# Reading a nanobody's grip on a DpnII-like domain

The binder in this post covers a mixed surface on its target: the side of one helix, the loop and strand that follow it, and part of a later helix. Greasy and aromatic side chains make up much of this surface, with charged residues around them. The target is the Restriction endonuclease type II DpnII-like domain-containing protein, and the sequence used may be one domain of it.

Target sequence: MSSVNEKQKVIAIETNFYRGTGSKPQEIVNSYIQRQNELKRCNIDFIWITDGFGWKKQKNQMNFAFERLDYILNISFIKRGLLEDIILSIFY

The binder is a nanobody, numbered here sequentially along its chain.

Starting binder sequence: QVQLQESGGGLVQAGGSLRLSCAASGRTSIINATGWFRQAPGKEREFVAAIDWFGGYTKYVDSVKGRFTISRDNSKNTVYLEMNSLKPEDTAVYYCGASLFVGARIIYASSYAYWGQGTQVTVSS

Predicted structure:
Amino acid sequence: MSSVNEKQKVIAIETNFYRGTGSKPQEIVNSYIQRQNELKRCNIDFIWITDGFGWKKQKNQMNFAFERLDYILNISFIKRGLLEDIILSIFY
Amino acid sequence: QVQLQESGGGLVQAGGSLRLSCAASGRTSIINATGWFRQAPGKEREFVAAIDWFGGYTKYVDSVKGRFTISRDNSKNTVYLEMNSLKPEDTAVYYCGASLFVGARIIYASSYAYWGQGTQVTVSS
Repeated sequence: MSSVNEKQKVIAIETNFYRGTGSKPQEIVNSYIQRQNELKRCNIDFIWITDGFGWKKQKNQMNFAFERLDYILNISFIKRGLLEDIILSIFY
Repeated sequence: QVQLQESGGGLVQAGGSLRLSCAASGRTSIINATGWFRQAPGKEREFVAAIDWFGGYTKYVDSVKGRFTISRDNSKNTVYLEMNSLKPEDTAVYYCGASLFVGARIIYASSYAYWGQGTQVTVSS
């Protein structure tokens, strides 16, 4: 048995871009909430990376997501090369 | 990388108003949300309100809904907490924090990577 307690962290990342068309954003958010709940039973954290572009157009759906999904990141952080830093800040 | 400075605290009579400010400097492009927390003597830091920096989604603890308003001035990297109808139980040191993400966990202090030094709010009866 190791004398050091090590913590392994498994993170599931989903990248879907919300474009604000039709009923698709609501279905996507609902499916991610279910996915997050399933992953929590396995002690796996879930991150949704989104473009944020349609947040003002679909405010009710995004507010619903912000209240129920643990971690939501704007895609602009990936474009700026910040994703690794953000993950380390959150989990390590 | 990010520095936060609170201001606007003070002594006020019950029923009065204060406006707190949280000014961010440094690498502010990484900030996704600002949260206000408060800590009374002998208690743990508790969530008050938060605002995201993109869509402007806000969240409040129930005890302050309708009395406190959180807002953001994008041009100044500053978040405000307008506190109206203040009560003695609102007395605490108020801290602002900066989070690198948004979502349901912004109600927890552990979600915030950067903190200011706090500003005292005292509400007399």

On the target, the first helix contributes Trp55, Lys59, Asn63, Phe66, Glu67 and Arg68. Leu69 and Asp70 form the turn, Tyr71 to Asn74 the strand, and Phe77 and Ile78 a loop. Leu82, Ile86 and Ile90 come from the later helix. The binder meets them with its three variable loops.

Structures and outcomes alike are computed: every effect on binding described here comes from a model's scoring of the interface, not from an experiment. Each variant is compared with the template, meaning the best design so far.

## The second loop and the tip of the third

Tyr57→Phe + Arg105→Phe, applied to this binder, is predicted to yield a looser binder of the target. In the template, the second loop's Tyr57 packs on the target's Asn63, Phe66 and Glu67 and hydrogen-bonds to Glu67. Phe57 loses that bond and leans towards Lys59 and Met62. In the third loop, residue 105 still touches Asp70 and Tyr71, but Phe brings no positive charge to Asp70, which may be part of the cost.

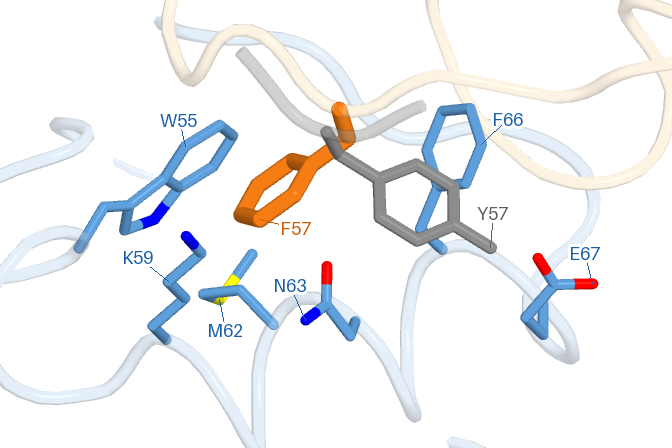
Tyr57→Phe among the target's Lys59, Asn63, Phe66 and Glu67, with the old side chain in gray, the new one in orange and the target's residues in blue. Each close-up shows one of several predicted models, with close polar atoms joined by dashes; the text goes by what most predictions agree on, which may be fewer bonds.

In the Phe54→Leu + Gly103→Arg variant, recognition of the target is predicted to be much poorer. Phe54, in the second loop, packs on the target's Trp55, Asn74 and Phe77. Gly103, in the third, sits close to Phe66, Leu69, Asp70 and Ile72 with little real contact. The model cannot place either new side chain reliably. Arg is far larger than Gly, so crowding is a plausible cause, though the two swaps are not separated.

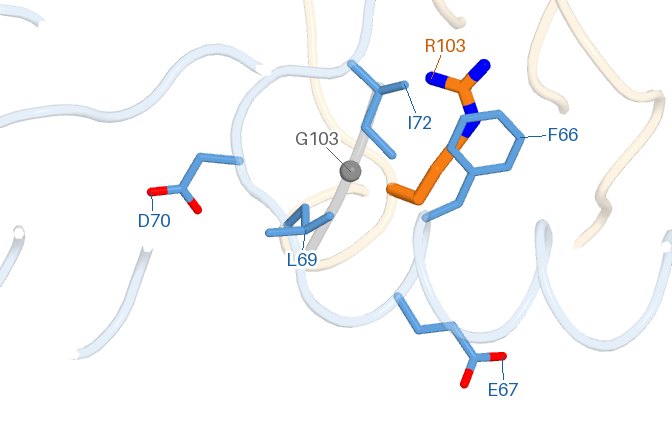
Gly103→Arg beside the target's Phe66, Leu69, Asp70 and Ile72.

Once the Phe54→Leu + Phe101→Lys variant is considered, binding is expected to decrease greatly relative to the template. Phe101, in the third loop, packs on the target's Tyr71, Leu73 and Ile90. Again, neither replacement settles into a trustworthy position. A likely contributor is the charge that Lys brings to a largely nonpolar patch, but Leu54 is present too and could share the blame.

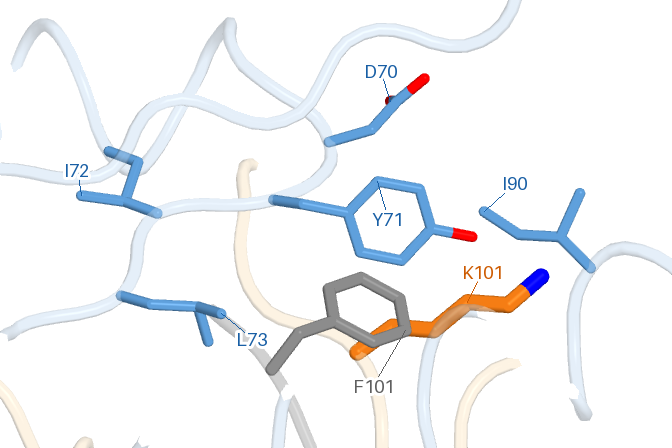
Phe101→Lys facing the target's Tyr71, Leu73 and Ile90.

The likely effect of Tyr57→Leu + Arg105→Lys is that predicted binding gets neither stronger nor weaker. Leu57 gives up the hydrogen bond to the target's Glu67 and packs on Lys59, Met62, Asn63 and Phe66. Lys105 stays on Asp70 and Tyr71, and its backbone now pairs with that of Asp70. Lys keeps the positive charge of Arg, which may help this pair hold level. The template stays as it was.

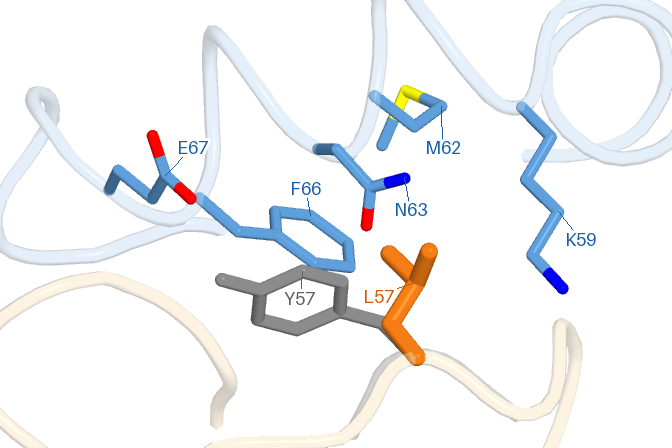
Tyr57→Leu against the target's Lys59, Met62, Asn63 and Phe66.

## The first loop and the strand

Asn32→Gln + Val102→Leu, applied to this binder, yields a tighter predicted binder of the target. Asn32, in the first loop, only comes near the target's Asn74. The longer Gln32 packs on Leu73 and Asn74, and its side chain hydrogen-bonds to the backbone of Asn74. In the third loop, Val102 packs on Phe66 and Ile72 and pairs backbone to backbone with Ile72. Leu102 keeps all of that and adds Trp55. Extra reach at both positions is a reasonable explanation, but the pair cannot be split. Both swaps are carried forward into the new template.

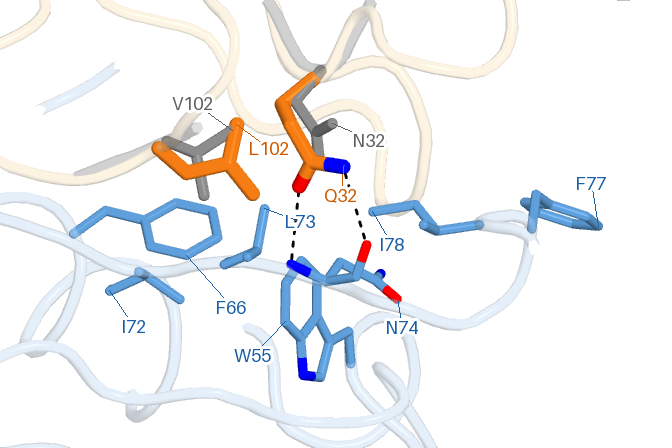
Val102→Leu and Asn32→Gln near the target's Trp55, Phe66, Ile72, Leu73 and Asn74.

## Tyr57 and Phe101 under charge

In the Tyr57→Glu + Gly103→Asn variant, recognition of the target is predicted to be much poorer. Tyr57 now packs on the target's Asn63 and Phe66, while Gly103 still sits lightly by the turn. Neither Glu57 nor Asn103 gets a dependable position. An acidic side chain is a poor match for Phe66 and has Glu67 nearby, which may explain part of the loss.

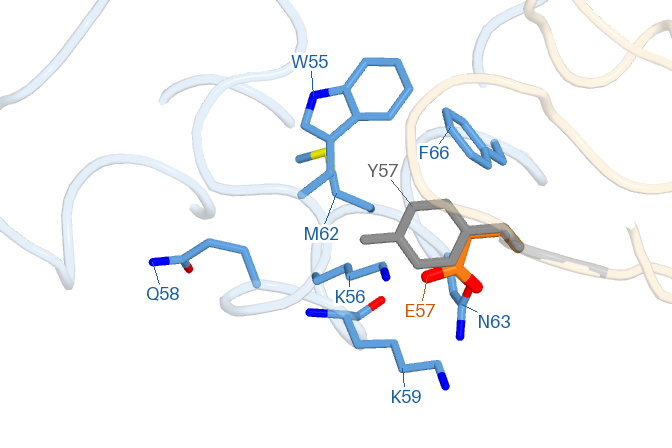
Tyr57→Glu laid onto the earlier design's pose, near the target's Lys59, Met62, Asn63 and Phe66.

Once the Phe101→Ala + Tyr108→Arg variant is considered, binding is expected to stay level with the template. Ala101 drops the contact with the target's Tyr71 but keeps Ile90. Residue 108, also in the third loop, has no steady contact before or after. Elsewhere, the binder's Leu100 picks up Ile90, and the backbone of Gly55 hydrogen-bonds to Lys59. These gains may offset the smaller side chain. The template does not change.

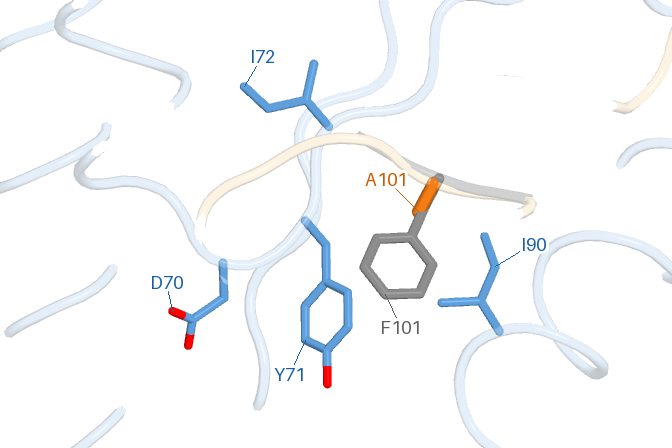
Phe101→Ala by the target's Tyr71 and Ile90.

The likely effect of Phe101→Asp + Arg105→Gln is that predicted binding gets much weaker. Phe101 loses its place on the target's Tyr71 and Ile90, and Arg105 its place on Asp70 and Tyr71, with no reliable position for either replacement. Asp puts a negative charge where the surface is mostly greasy, and Gln removes the positive charge facing Asp70. Either could hurt, and this variant does not tell them apart.

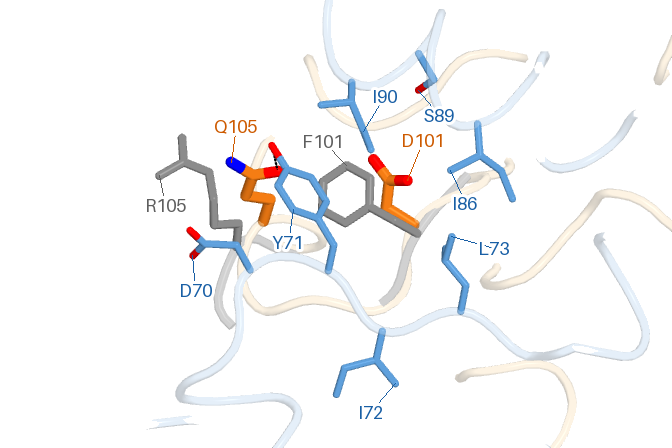
Phe101→Asp and Arg105→Gln near the target's Asp70, Tyr71, Leu73 and Ile90.

## The middle of the third loop

Leu102→Phe + Gly103→Ser, applied to this binder, yields a predicted looser binder of the target. Phe102 keeps the target's Phe66 but loses Trp55 and the backbone pairing with Ile72. Ser103 gains a hydrogen bond to the backbone of Asp70, and the binder's Arg27 forms a salt bridge with Asp85. Gln32, however, loses its hydrogen bond to Asn74. The bulkier ring at 102 may fit less well, and the new polar contacts do not make up the difference.

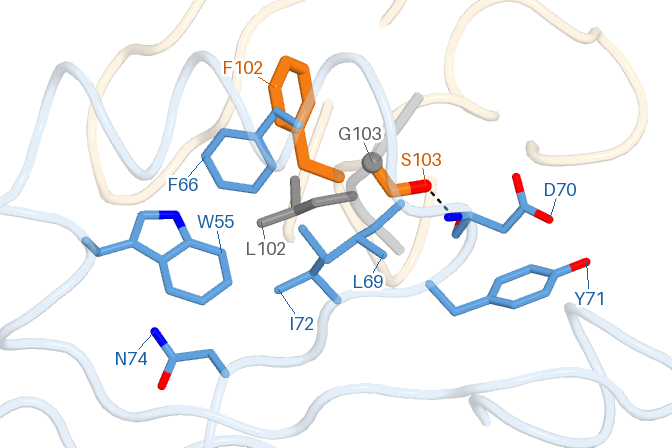
Leu102→Phe and Gly103→Ser around the target's Trp55, Phe66, Asp70 and Ile72.

In the Asp52→Glu + Leu102→Val variant, recognition of the target is predicted to be poorer. Val102 keeps the target's Phe66 and the backbone pairing with Ile72 but no longer reaches Trp55. Glu52, in the second loop, packs on Trp55 instead, where Asp52 only came close. The shorter Val leaves less greasy contact with Trp55, a likely part of the loss.

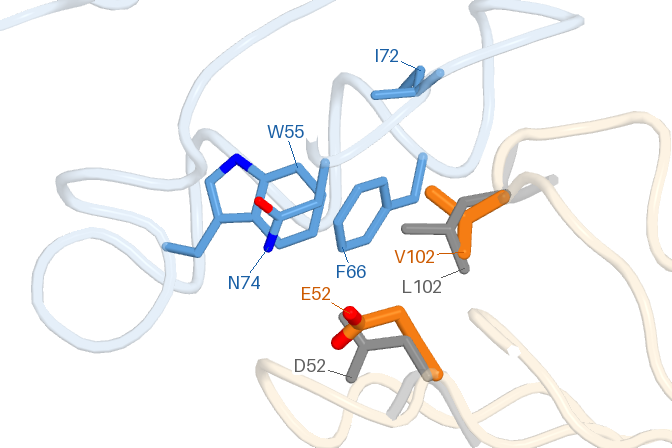
Leu102→Val and Asp52→Glu beside the target's Trp55, Phe66 and Ile72.

Once the Ser29→Val + Ala104→Phe variant is considered, binding is expected to decrease greatly relative to the template. Residue 29, in the first loop, stays near the target's Phe77 and Ile78 without firm contact. Phe104 keeps the backbone hydrogen bonds to Phe66 and Leu69 and its contact with Glu67, but loses Arg68. Those contacts change too little to account for so large a drop. The much greater bulk at 104 is one possible cause.

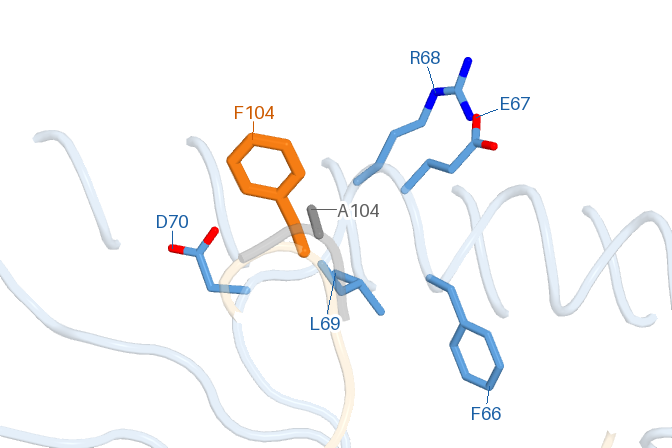
Ala104→Phe by the target's Phe66, Glu67, Arg68 and Leu69.

The likely effect of Ala104→Arg + Arg105→Phe is that predicted binding gets weaker. Arg104 keeps the backbone hydrogen bonds and adds a salt bridge with the target's Asp70, but it also lies close to Lys40, which carries the same charge. Phe105 stays on Asp70 and Tyr71 without a charge of its own. Repulsion from Lys40 may outweigh the new salt bridge, although the loss of Arg105 could matter as much.

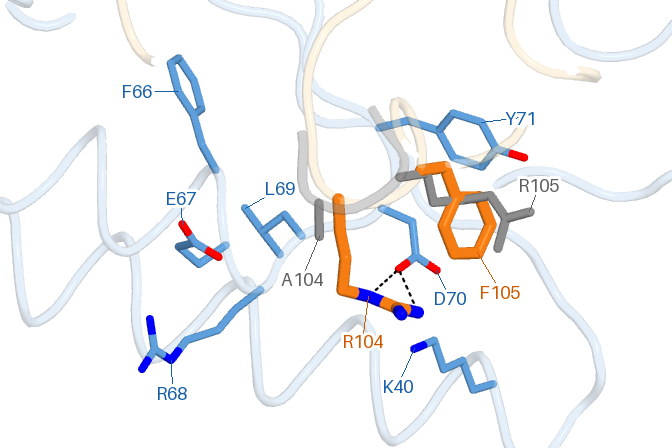
Ala104→Arg and Arg105→Phe among the target's Lys40, Asp70 and Tyr71.

## Back along the first loop

Ile30→Ser + Tyr57→His, applied to this binder, yields a predicted looser binder of the target. Ile30, in the first loop, packs on the target's Ile86, while Ser30 touches Leu82 instead. His57 holds on to Asn63 and Phe66 and adds Glu67. Small, polar Ser is a weaker partner for this greasy helix face, which may explain some of the loss.

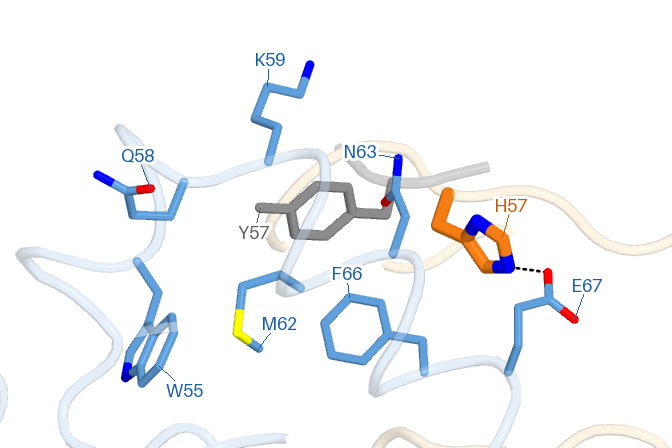
Tyr57→His near the target's Asn63, Phe66 and Glu67.

In the Gln32→Leu + Leu102→Phe variant, recognition of the target is predicted to be poorer. Leu32 trades the target's Leu73 and Asn74 for Trp55 and Phe77, and cannot replace the side-chain hydrogen bond to the backbone of Asn74. Phe102 keeps Trp55, Phe66 and the pairing with Ile72. The missing hydrogen bond is a plausible cost, with the larger ring at 102 as another.

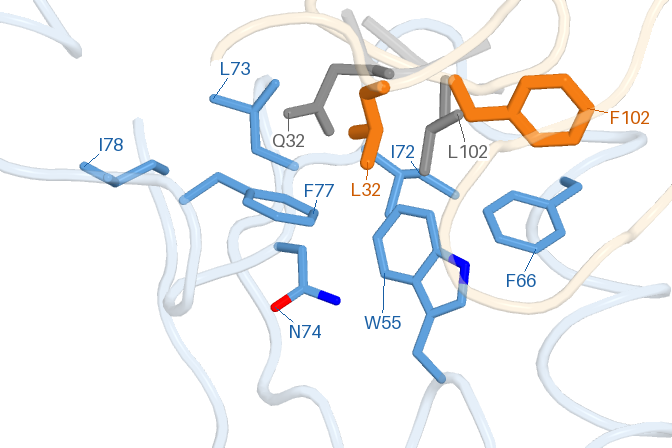
Leu102→Phe and Gln32→Leu near the target's Trp55, Phe66, Asn74 and Phe77.

Once the Arg27→Met + Ser110→Glu variant is considered, binding is expected to increase relative to the template. Residue 27, in the first loop, stays near the target's Leu82 with hardly any contact in either form. Residue 110, in the third, has no steady partner before or after. The contacts do not explain the gain. Both swaps join Gln32 and Leu102 in the new template.

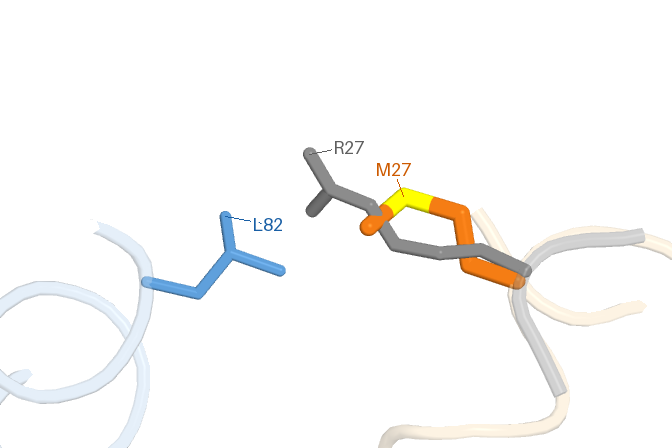
Arg27→Met beside the target's Leu82.

The likely effect of Phe101→Met + Arg105→Lys is that predicted binding gets much weaker. Met101 keeps the target's Tyr71 and Ile90 and even adds Ile47 and Leu73. Lys105 still packs on Asp70 and Tyr71 but loses Arg105's hydrogen bond to Tyr71. That seems a small change for so large a drop, and the contacts leave most of it unexplained.

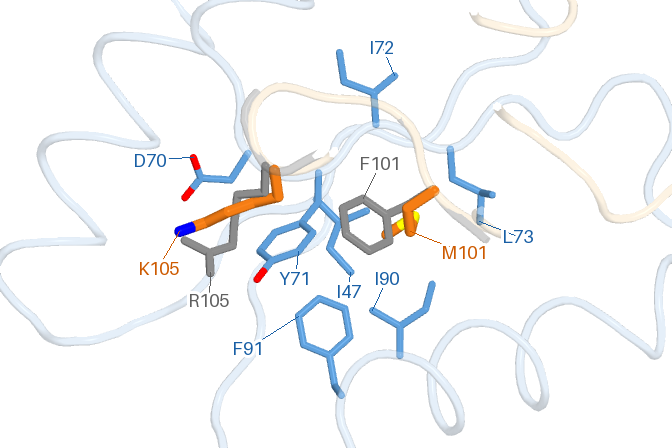
Phe101→Met and Arg105→Lys around the target's Ile47, Asp70, Tyr71 and Ile90.

Ser29→Val + Leu102→Phe, applied to this binder, yields a predicted looser binder of the target. Val29 now packs on the target's Phe77, a contact Ser29 did not make. Phe102 keeps Phe66 and the backbone pairing with Ile72 but loses Trp55. As before, the ring at 102 may simply be too large to fit well.

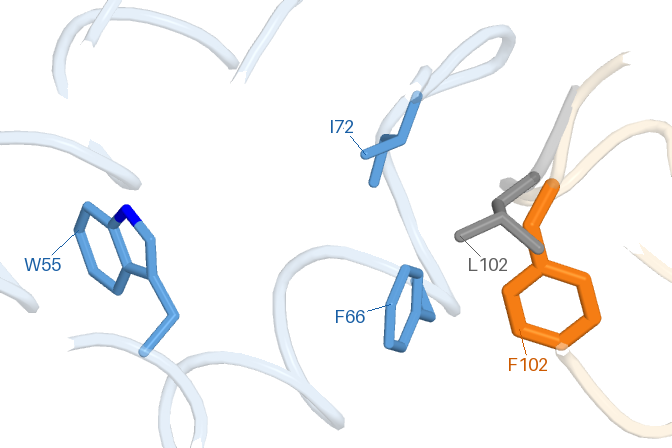
Leu102→Phe by the target's Trp55, Phe66 and Ile72.

## The final design

The best design overall is the template carrying Arg27→Met, Asn32→Gln, Val102→Leu and Ser110→Glu. It is predicted to bind far better than the starting binder, with moderate confidence in the modelled interface.

Final binder sequence: QVQLQESGGGLVQAGGSLRLSCAASGMTSIIQATGWFRQAPGKEREFVAAIDWFGGYTKYVDSVKGRFTISRDNSKNTVYLEMNSLKPEDTAVYYCGASLFLGARIIYAESYAYWGQGTQVTVSS

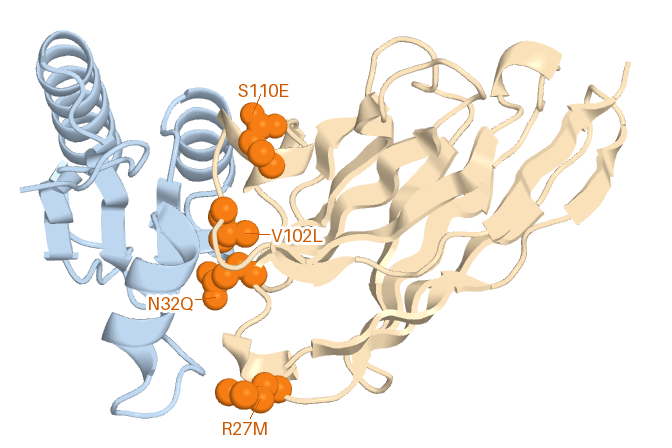
The whole final complex, with the target in pale blue, the binder in pale orange and the side chains that differ from the start as orange spheres.

## What this target wants from a binder

The predictions favor a mid-sized greasy side chain at 102, set against the target's Trp55, Phe66 and Ile72. Leu arrives in a winning pair, while Val and Phe appear only in losing pairs once Leu is in place. At 32, they favor a side chain long and polar enough to hydrogen-bond to the backbone of Asn74, as Gln does.

Position 105 faces Asp70 and seems to want a positive charge. Phe and Gln appear only in losing pairs. Lys holds level once and falls far behind once, alongside Met101, so Arg is the safer choice. At 101, next to Tyr71 and Ile90, charge looks harmful. Ala is tolerated in one pair, yet Met sits in a heavy loss, so being nonpolar is not enough.

At 57, against Asn63 and Phe66, Tyr remains the best supported. Leu holds level in one pair, Phe and His sit in losing ones, and acidic Glu is in a heavy loss. Phe54 and Ile30 supply greasy contact, and the pairs that replace them with Leu and Ser respectively all lose ground.

Positions 103 and 104 are best kept small: every larger residue tried there comes in a losing pair, even when it gains a polar contact. Since all the swaps came in twos, these remain leanings rather than rules. The gain that came with Met27 and Glu110 is a reminder that contacts do not account for everything the model predicts.